The target is a bacterial type II toxin-antitoxin system RelE/ParE family toxin.

Target sequence: MNLRILVSAIEDLDLGRLFYERQGEGLGAYFLNSLFSEIDSLILYAGIHRKVFGYHRLIARRFPYGVYYRVEDDEVVVVWRVLDLRRSPARIRREVEG

Starting minibinder: HKFSEFEVLLIMIEIFNKQNPEFVEAMRKVIIRMIVNNKDLSLEERAELVKSFKDKKVREEALENLKKVLSEEEYEEILKLYEE

Backbone model:
Amino acid sequence: MNLRILVSAIEDLDLGRLFYERQGEGLGAYFLNSLFSEIDSLILYAGIHRKVFGYHRLIARRFPYGVYYRVEDDEVVVVWRVLDLRRSPARIRREVEG
Amino acid sequence: HKFSEFEVLLIMIEIFNKQNPEFVEAMRKVIIRMIVNNKDLSLEERAELVKSFKDKKVREEALENLKKVLSEEEYEEILKLYEE
């Protein structure tokens, strides 16, 4: 199983990093490593997560973030977005679908 | 820009690996996996991305992972490309 992270999801991660770093020195690095650890788990667990808005959604354990992904050709996990779940559902849907 | 997603990730790992290498282990593993196991990248493209890691230990980790997934012939070829 291969893994891709789209530029949109990488940008999402960087925005989250910046948000948490402003709240405390080192929290941005902790956020990134936690989210990348969740993303790495998809090598084993892709496909088991509930779908929302047409994408599987992994809910991160330590941060209120959703990792939105698809499995393509039964070979590649493609991470599309990594979004703050405290945003309104309508905004999240628009960003995931858009 | 074929490598834009890797460019951002390489910058991220450069910054955070210097600050706290233990806190970015998962990020490093994911980035190396994306390069090493990516069948859509040629050997030349993978070598170029591995050369882009500024930390020598990270480059060595990537090469060791390549050795595990490539044939002996492919690994010899990628070492030639890497050392150019």
């Amino acid at each position: 199983m291969n893994l891709r992270i789209l530029v949109s999801a990488i940008e999402d991660l960087d925005l989250g990093r910046l948000f948490y770093e402003r709240q405390g020195e080192g929290l941005g690095a902790y956020f990134l490593n936690s989210l990348f650890s969740e993303i790495d788990s998809l090598i084993l667990y892709a496909g088991i997560h509930r779908k929302v808005f047409g994408y599987h959604r992994l809910i991160a354990r330590r941060f209120p973030y959703g990792v939105y992904y698809r499995v393509e050709d039964d070979e590649v996990v493609v991470v599309w977005r990594v979004l703050d779940l405290r945003r309104s559902p309508a905004r999240i849907r628009r960003e995931v679908e858009g | 820009h074929k490598f834009s997603e890797f460019e951002v990730l390489l910058i991220m790992i450069e910054i955070f690996n210097k600050q706290n290498p233990e806190f970015v282990e998962a990020m490093r593993k994911v980035i190396i996996r994306m390069i090493v196991n990516n069948k859509d990248l040629s050997l030349e493209e993978r070598a170029e991305l591995v050369k882009s890691f500024k930390d020598k230990k990270v480059r060595e980790e990537a090469l060791e992972n390549l050795k595990k997934v490539l044939s002996e012939e492919e690994y010899e070829e990628i070492l030639k490309l890497y050392e150019e």

All structures and binding effects described here are computed, not measured.

## Round 1: Positions 33 and 34

Arg33→Ser + Met34→Ala, in the binder's second helix, ranks lower than the starting design, our first incumbent. The edits shorten two long side chains and remove a positive charge. Neither design is placed reliably on the target, so contacts cannot explain the difference.

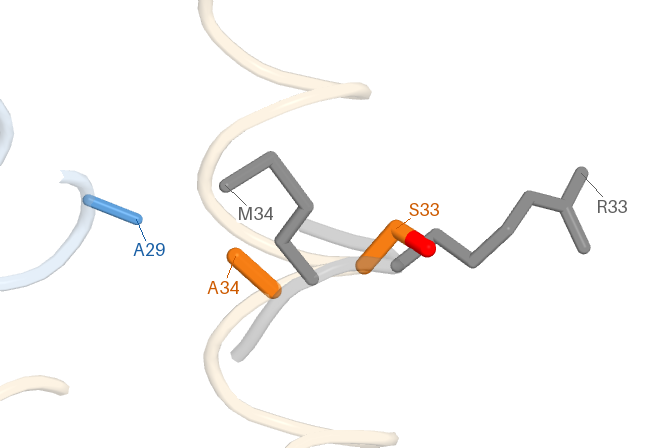
Arg33→Ser + Met34→Ala near target Ala29, with the old binder laid onto the new pose, old side chains gray, new ones orange and target residues blue. Each close-up shows one of several predicted models, with close polar atoms joined by dashes; the discussion ignores those that don't recur across predictions.

## Round 2: Positions 12 and 33

Met12→Leu + Arg33→Lys comes out behind in the prediction. Both edits are conservative, keeping a hydrophobic residue in the binder's first helix and a positive charge in its second. The binding geometry remains too uncertain to suggest a cause.

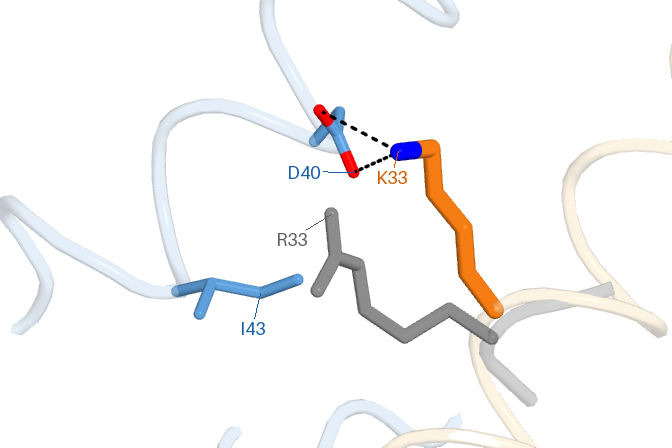
Arg33→Lys beside target Asp40 and Ile43.

## Round 3: Positions 23 and 37

Phe23→Leu + Asn37→Gln scores below the incumbent. A binder loop loses an aromatic ring and the second helix gains a longer amide, but there is still no dependable interface to interpret.

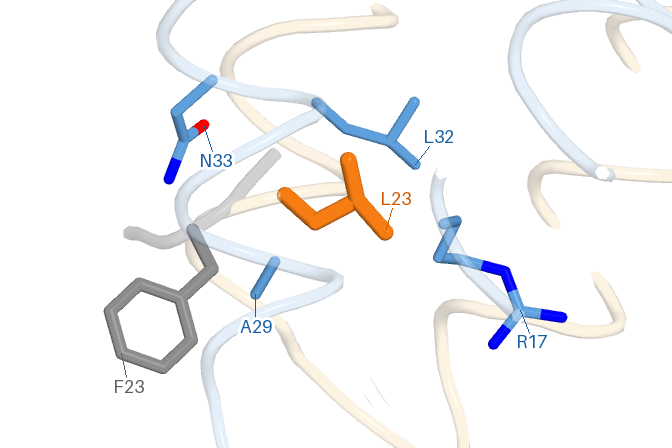
Phe23→Leu near target Arg17, Ala29, Leu32 and Asn33, overlaid in the new pose.

## Round 4: Positions 23 and 69

Phe23→Ala + Val69→Ala is predicted to stabilize the complex and becomes the incumbent. A credible pose emerges, with the binder's loop residue Ala23 resting against target Ala29. Ala69, in the binder's fourth helix, makes no consistent target contact. Removing the bulky ring may let the loop approach the target helix, although an indirect effect from position 69 is also possible.

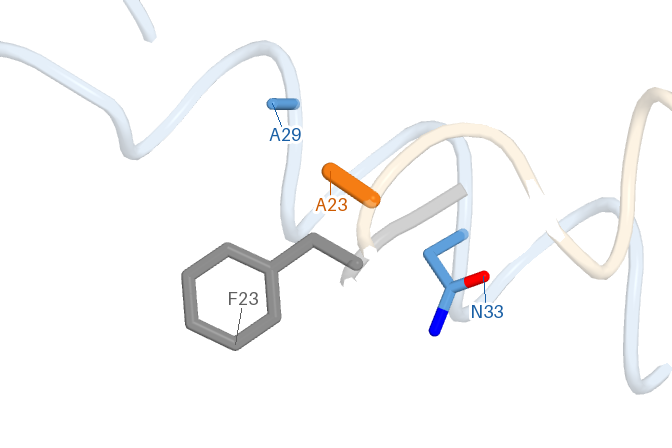
Phe23→Ala beside target Ala29 and Asn33.

## Round 5: Positions 8 and 33

With Val8→Ser + Arg33→Lys, the design is inferior by the score. In the incumbent, Val8 touches target Ile10, while Arg33 forms a salt bridge with target Asp40 and lies against Ile43. The variant has no trustworthy pose. Serine may suit the hydrophobic contact poorly, and lysine keeps arginine's charge without its broad hydrogen-bonding group. Either could contribute.

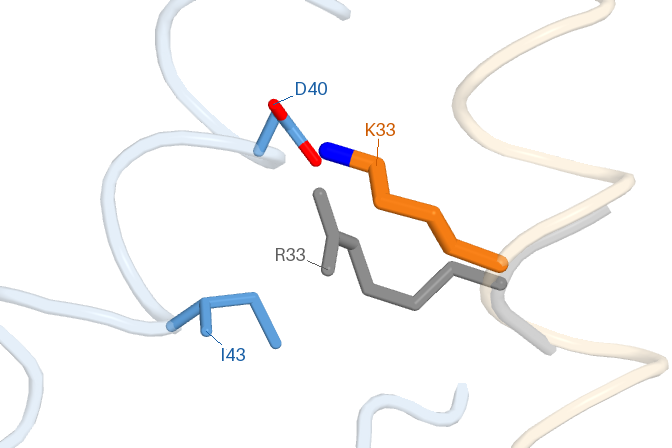
Arg33→Lys near target Asp40 and Ile43, overlaid in the earlier pose.

## Round 6: Positions 33 and 34

Arg33→Trp + Met34→Asp is predicted to destabilize the complex severely, and the pose becomes uncertain. Tryptophan cannot replace the salt bridge to target Asp40, while aspartate brings a charge to where methionine meets Ile5 on a target strand. The pair probably undermines both an electrostatic and a hydrophobic attachment.

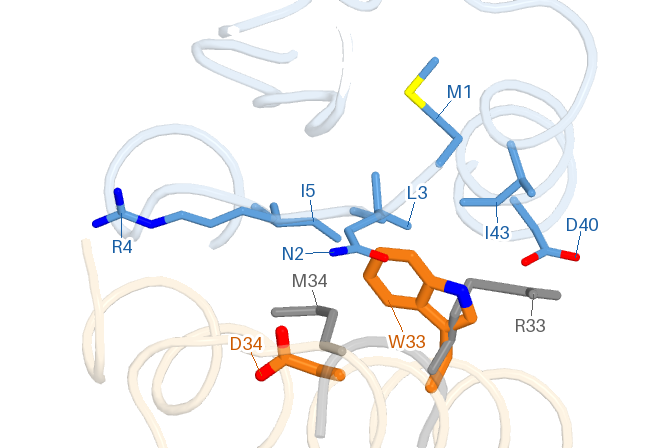
Arg33→Trp + Met34→Asp near target Leu3, Arg4, Ile5, Asp40 and Ile43, overlaid in the earlier pose.

## Round 7: Positions 5 and 12

Glu5→Gln + Met12→Asn ranks far lower. The incumbent's first helix uses Glu5 to form a salt bridge with target Arg4 and touch Leu6 and Val7, and Met12 to contact target Asp14 and Leu32. The variant cannot be placed with confidence, plausibly because one edit removes a complementary charge and the other makes a nonpolar side chain short and polar.

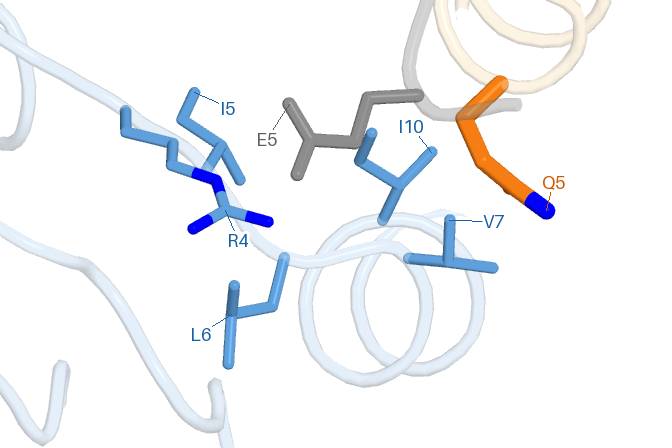
Glu5→Gln near target Arg4, Leu6 and Val7, overlaid in the earlier pose.

## Round 8: Positions 16 and 20

The prediction puts Phe16→His + Asn20→Asp far behind, with no reliable pose. In the incumbent, Phe16 lies against target Arg17, Ala29 and Leu32, whereas the loop residue Asn20 has no lasting contact. The smaller, more polar histidine may cover that patch poorly, though the added negative charge could matter too.

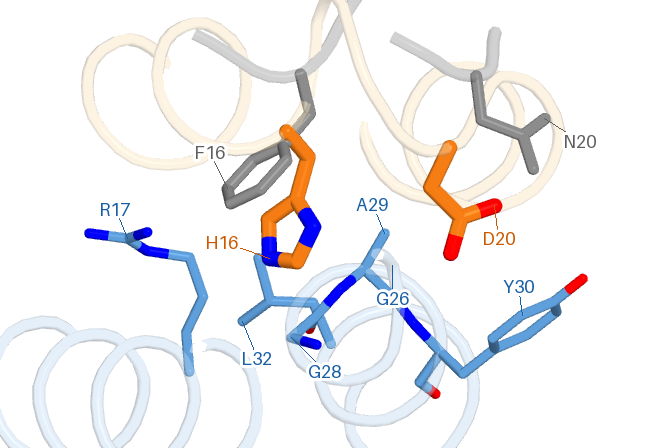
Phe16→His + Asn20→Asp near target Arg17, Ala29 and Leu32, overlaid in the earlier pose.

## Round 9: Positions 23 and 26

Ala23→Leu + Ala26→Met scores about level with the incumbent, which stays. Binder Leu23 reaches beyond target Ala29 to Leu32 and Asn33. Binder Met26 keeps contact with target Phe36 and Ser37 and adds Asp40, but lacks alanine's backbone hydrogen bond to Asn33.

Elsewhere, the binder's own Asp40 gains a salt bridge to target Arg4, while binder Val30 leaves target Phe36 and Asp40. Gains and losses appear to cancel.

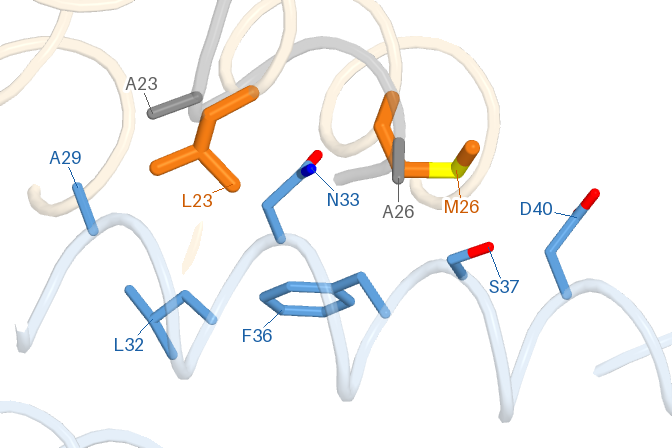
Ala23→Leu + Ala26→Met beside target Ala29, Leu32, Asn33, Phe36, Ser37 and Asp40.

## Round 10: Positions 23 and 27

Ala23→Lys + Met27→Ser leaves the ranking essentially unchanged and is not kept. Binder Lys23 only grazes target Ala29 and Asn33, and Ser27 retains methionine's contact with target Phe36. As the pose shifts, binder Phe3 gains target Val7 and binder Met12 gains Ile10 and Phe36, perhaps offsetting contacts lost by binder Glu5 and Leu9.

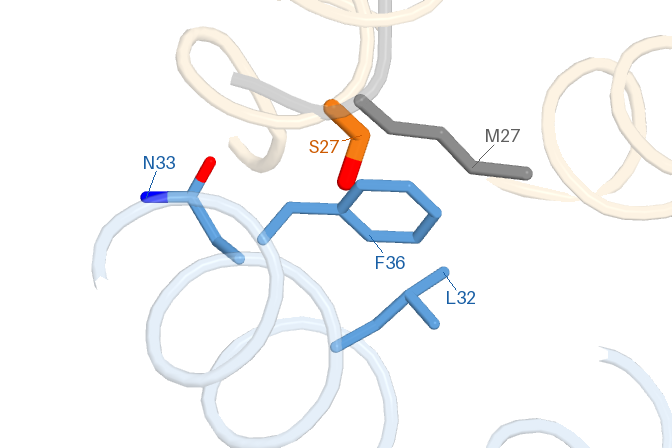
Met27→Ser beside target Leu32, Asn33 and Phe36.

## Round 11: Positions 8 and 9

Val8→Lys + Leu9→Met comes out far ahead in the prediction and takes over as incumbent. Before the edits, both first-helix residues touch target Ile10, and Leu9 also meets target Phe36. Afterward, Lys8 lies against target Val7 and Met9 has no persistent contact.

The explanation may lie in the accompanying shift of pose. Binder Met12 trades target Leu32 for Ile10 and Phe36, a hydrophobic setting well suited to methionine. Binder Phe3 picks up target Val7, while binder Glu5 leaves Leu6 and Val7. Yet similar changes bring no gain in round 10, so contacts explain this result only partly.

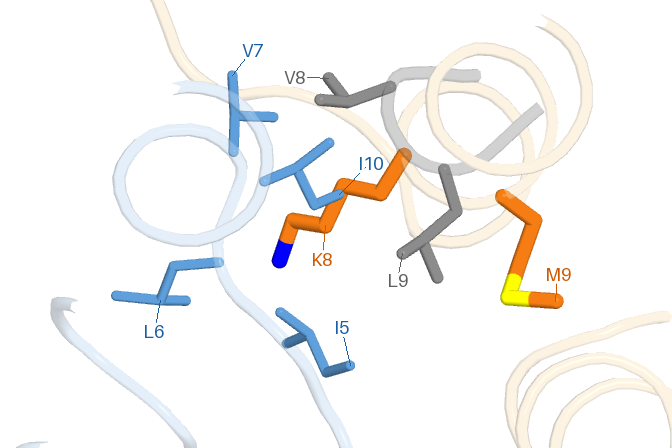
Val8→Lys + Leu9→Met near target Ile5, Leu6, Val7 and Ile10, overlaid in the new pose.

## Round 12: Positions 15 and 23

Ile15→Met + Ala23→Val is far inferior to the new incumbent by the score. Binder position 15 switches from target Asp14 to Arg17, and Val23 presses on target Ala29, which alanine now only brushes. The first helix also rearranges its contacts: Glu5 and Lys8 reach target Ile10 as Met12 loses it, and Phe3 leaves target Val7. Exchanging nonpolar partners for charged ones there may be costly.

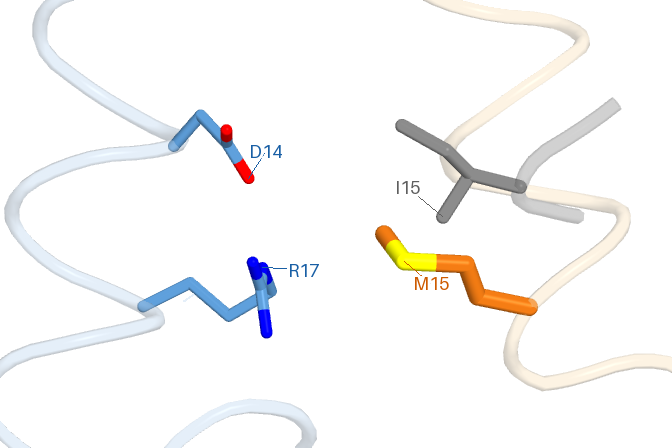
Ile15→Met near target Asp14 and Arg17, overlaid in the new pose.

## Round 13: Positions 23 and 25

Ala23→Leu + Glu25→Ile scores far below the incumbent, and its placement is unresolved. The incumbent's Glu25, at the start of the second helix, makes a backbone hydrogen bond to target Asn33, and branched, nonpolar isoleucine might disturb that geometry. Leu23 is tolerated in round 9, which casts suspicion on Ile25, but the background and partner edit differ.

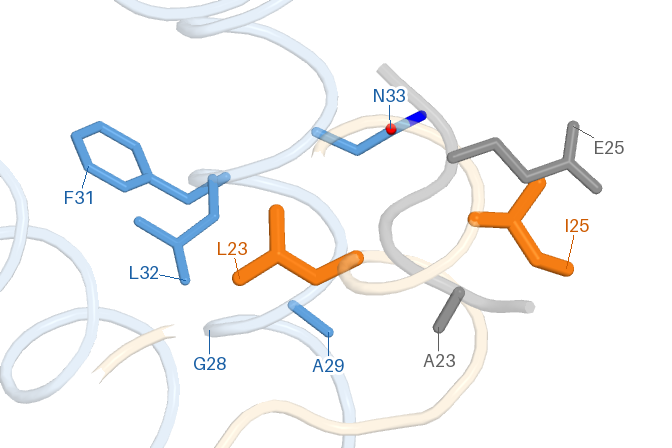
Ala23→Leu + Glu25→Ile near target Ala29, Leu32 and Asn33, overlaid in the earlier pose.

## Round 14: Positions 24 and 26

Val24→Leu + Ala26→Leu is predicted to destabilize the complex greatly. In the binder's loop, Leu24 keeps target Ala29 and adds Asn33. Binder Leu26 preserves the backbone hydrogen bond to Asn33 but loses target Phe36. Farther along, binder Arg33 separates from target Ile43 and binder Met34 from Arg4, suggesting that leucine at 26 keeps the second helix from seating closely.

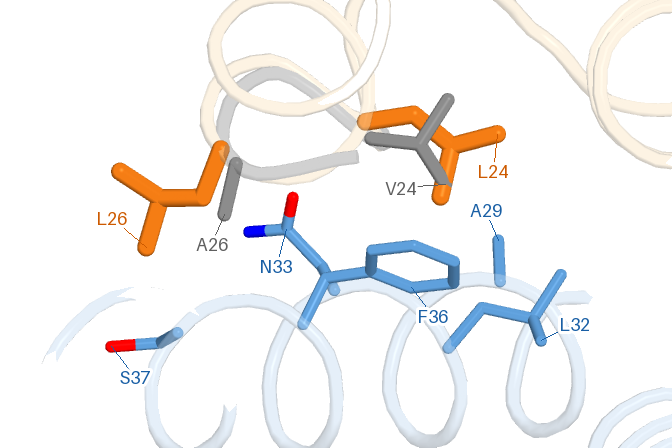
Val24→Leu + Ala26→Leu beside target Ala29, Asn33, Phe36 and Ser37.

## Round 15: Positions 12 and 24

Met12→Leu + Val24→Leu roughly ties with the incumbent, which remains in place. Binder Leu12 holds target Ile10 and Phe36 but lacks methionine's contact with Ile5, and binder Leu24 again adds target Asn33. Because Leu24 is tolerated here, Ala26→Leu is the likelier cause of the drop in round 14.

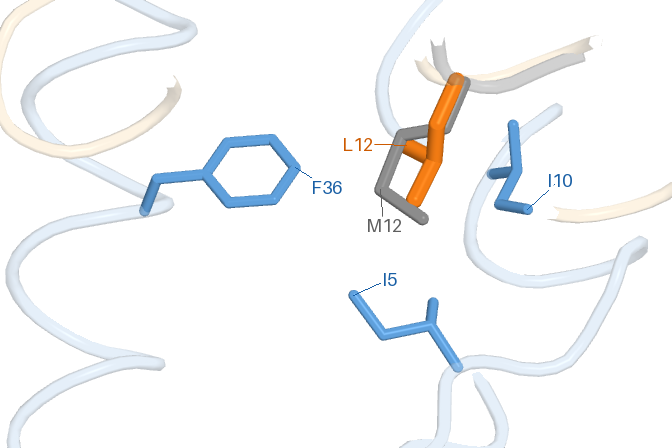
Met12→Leu beside target Ile5, Ile10 and Phe36.

## Round 16: Positions 19 and 38

With the loop edits Gln19→Lys + Asn38→Glu, the design ranks far lower. Two salt bridges appear, joining binder Lys19 to target Asp14 and binder Glu38 to target Arg4, which asparagine only skims. However, Lys19 gives up glutamine's contact with target Leu32 and sits near the like charge of Arg17. Binder Met27 also loses Leu32, and binder Lys8 loses target Val7. Lost packing and the new repulsion may outweigh the bridges, even though binder Lys18 moves clear of Arg17.

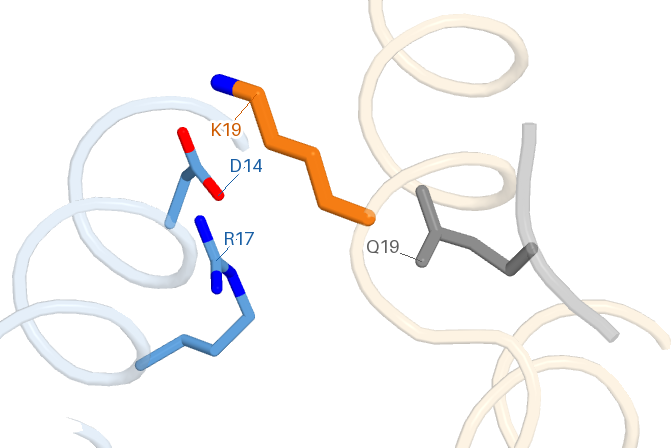
Gln19→Lys near target Asp14 and Arg17, overlaid in the new pose.

## What the target wants

The best design is the incumbent from round 11, carrying Val8→Lys + Leu9→Met + Phe23→Ala + Val69→Ala. It ranks far higher than the start and has a confidently predicted interface.

Final sequence: HKFSEFEKMLIMIEIFNKQNPEAVEAMRKVIIRMIVNNKDLSLEERAELVKSFKDKKVREEALENLKKALSEEEYEEILKLYEE

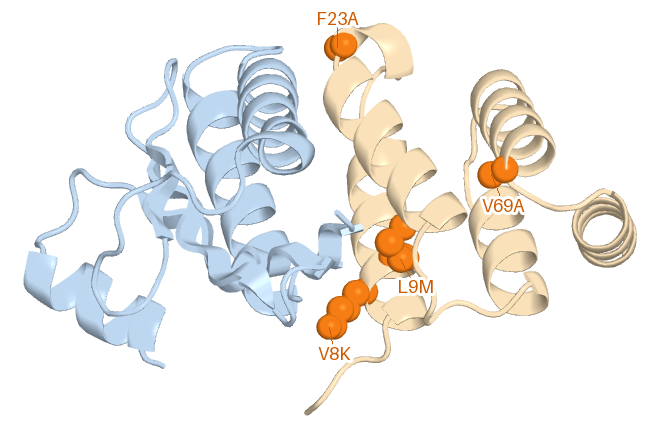
The whole final complex, with the target pale blue, the binder pale orange and side chains that differ from the start as orange spheres.

The predictions favor a hydrophobic center flanked by complementary charges. Binder position 12 suits methionine or leucine against target Ile10 and Phe36. The binder's Ala26, Met27 and Val30 also gather around Phe36, its Met34 covers the target strand from Leu3 to Ile5, and its Phe3 and Lys8 meet target Val7. Around this center, positive binder residues Lys29 and Arg33 pair with target Asp40, and negative binder residues Glu5 and Asp40 pair with target Arg4. Backbone hydrogen bonds link binder positions 25 and 26 to target Asn33.

Because the edits come in pairs, preferences at single positions remain inferences. The predictions favor keeping the binder's Lys8 with Met9, and Ala23 with Ala69. They argue against short polar or charged replacements at 12 and 34, removing the charge at 5 or 33, isoleucine at 25, and leucine at 26, although unbranched methionine is tolerated there. They also disfavor salt bridges that come at the expense of packing or bring another positive side chain up to target Arg17.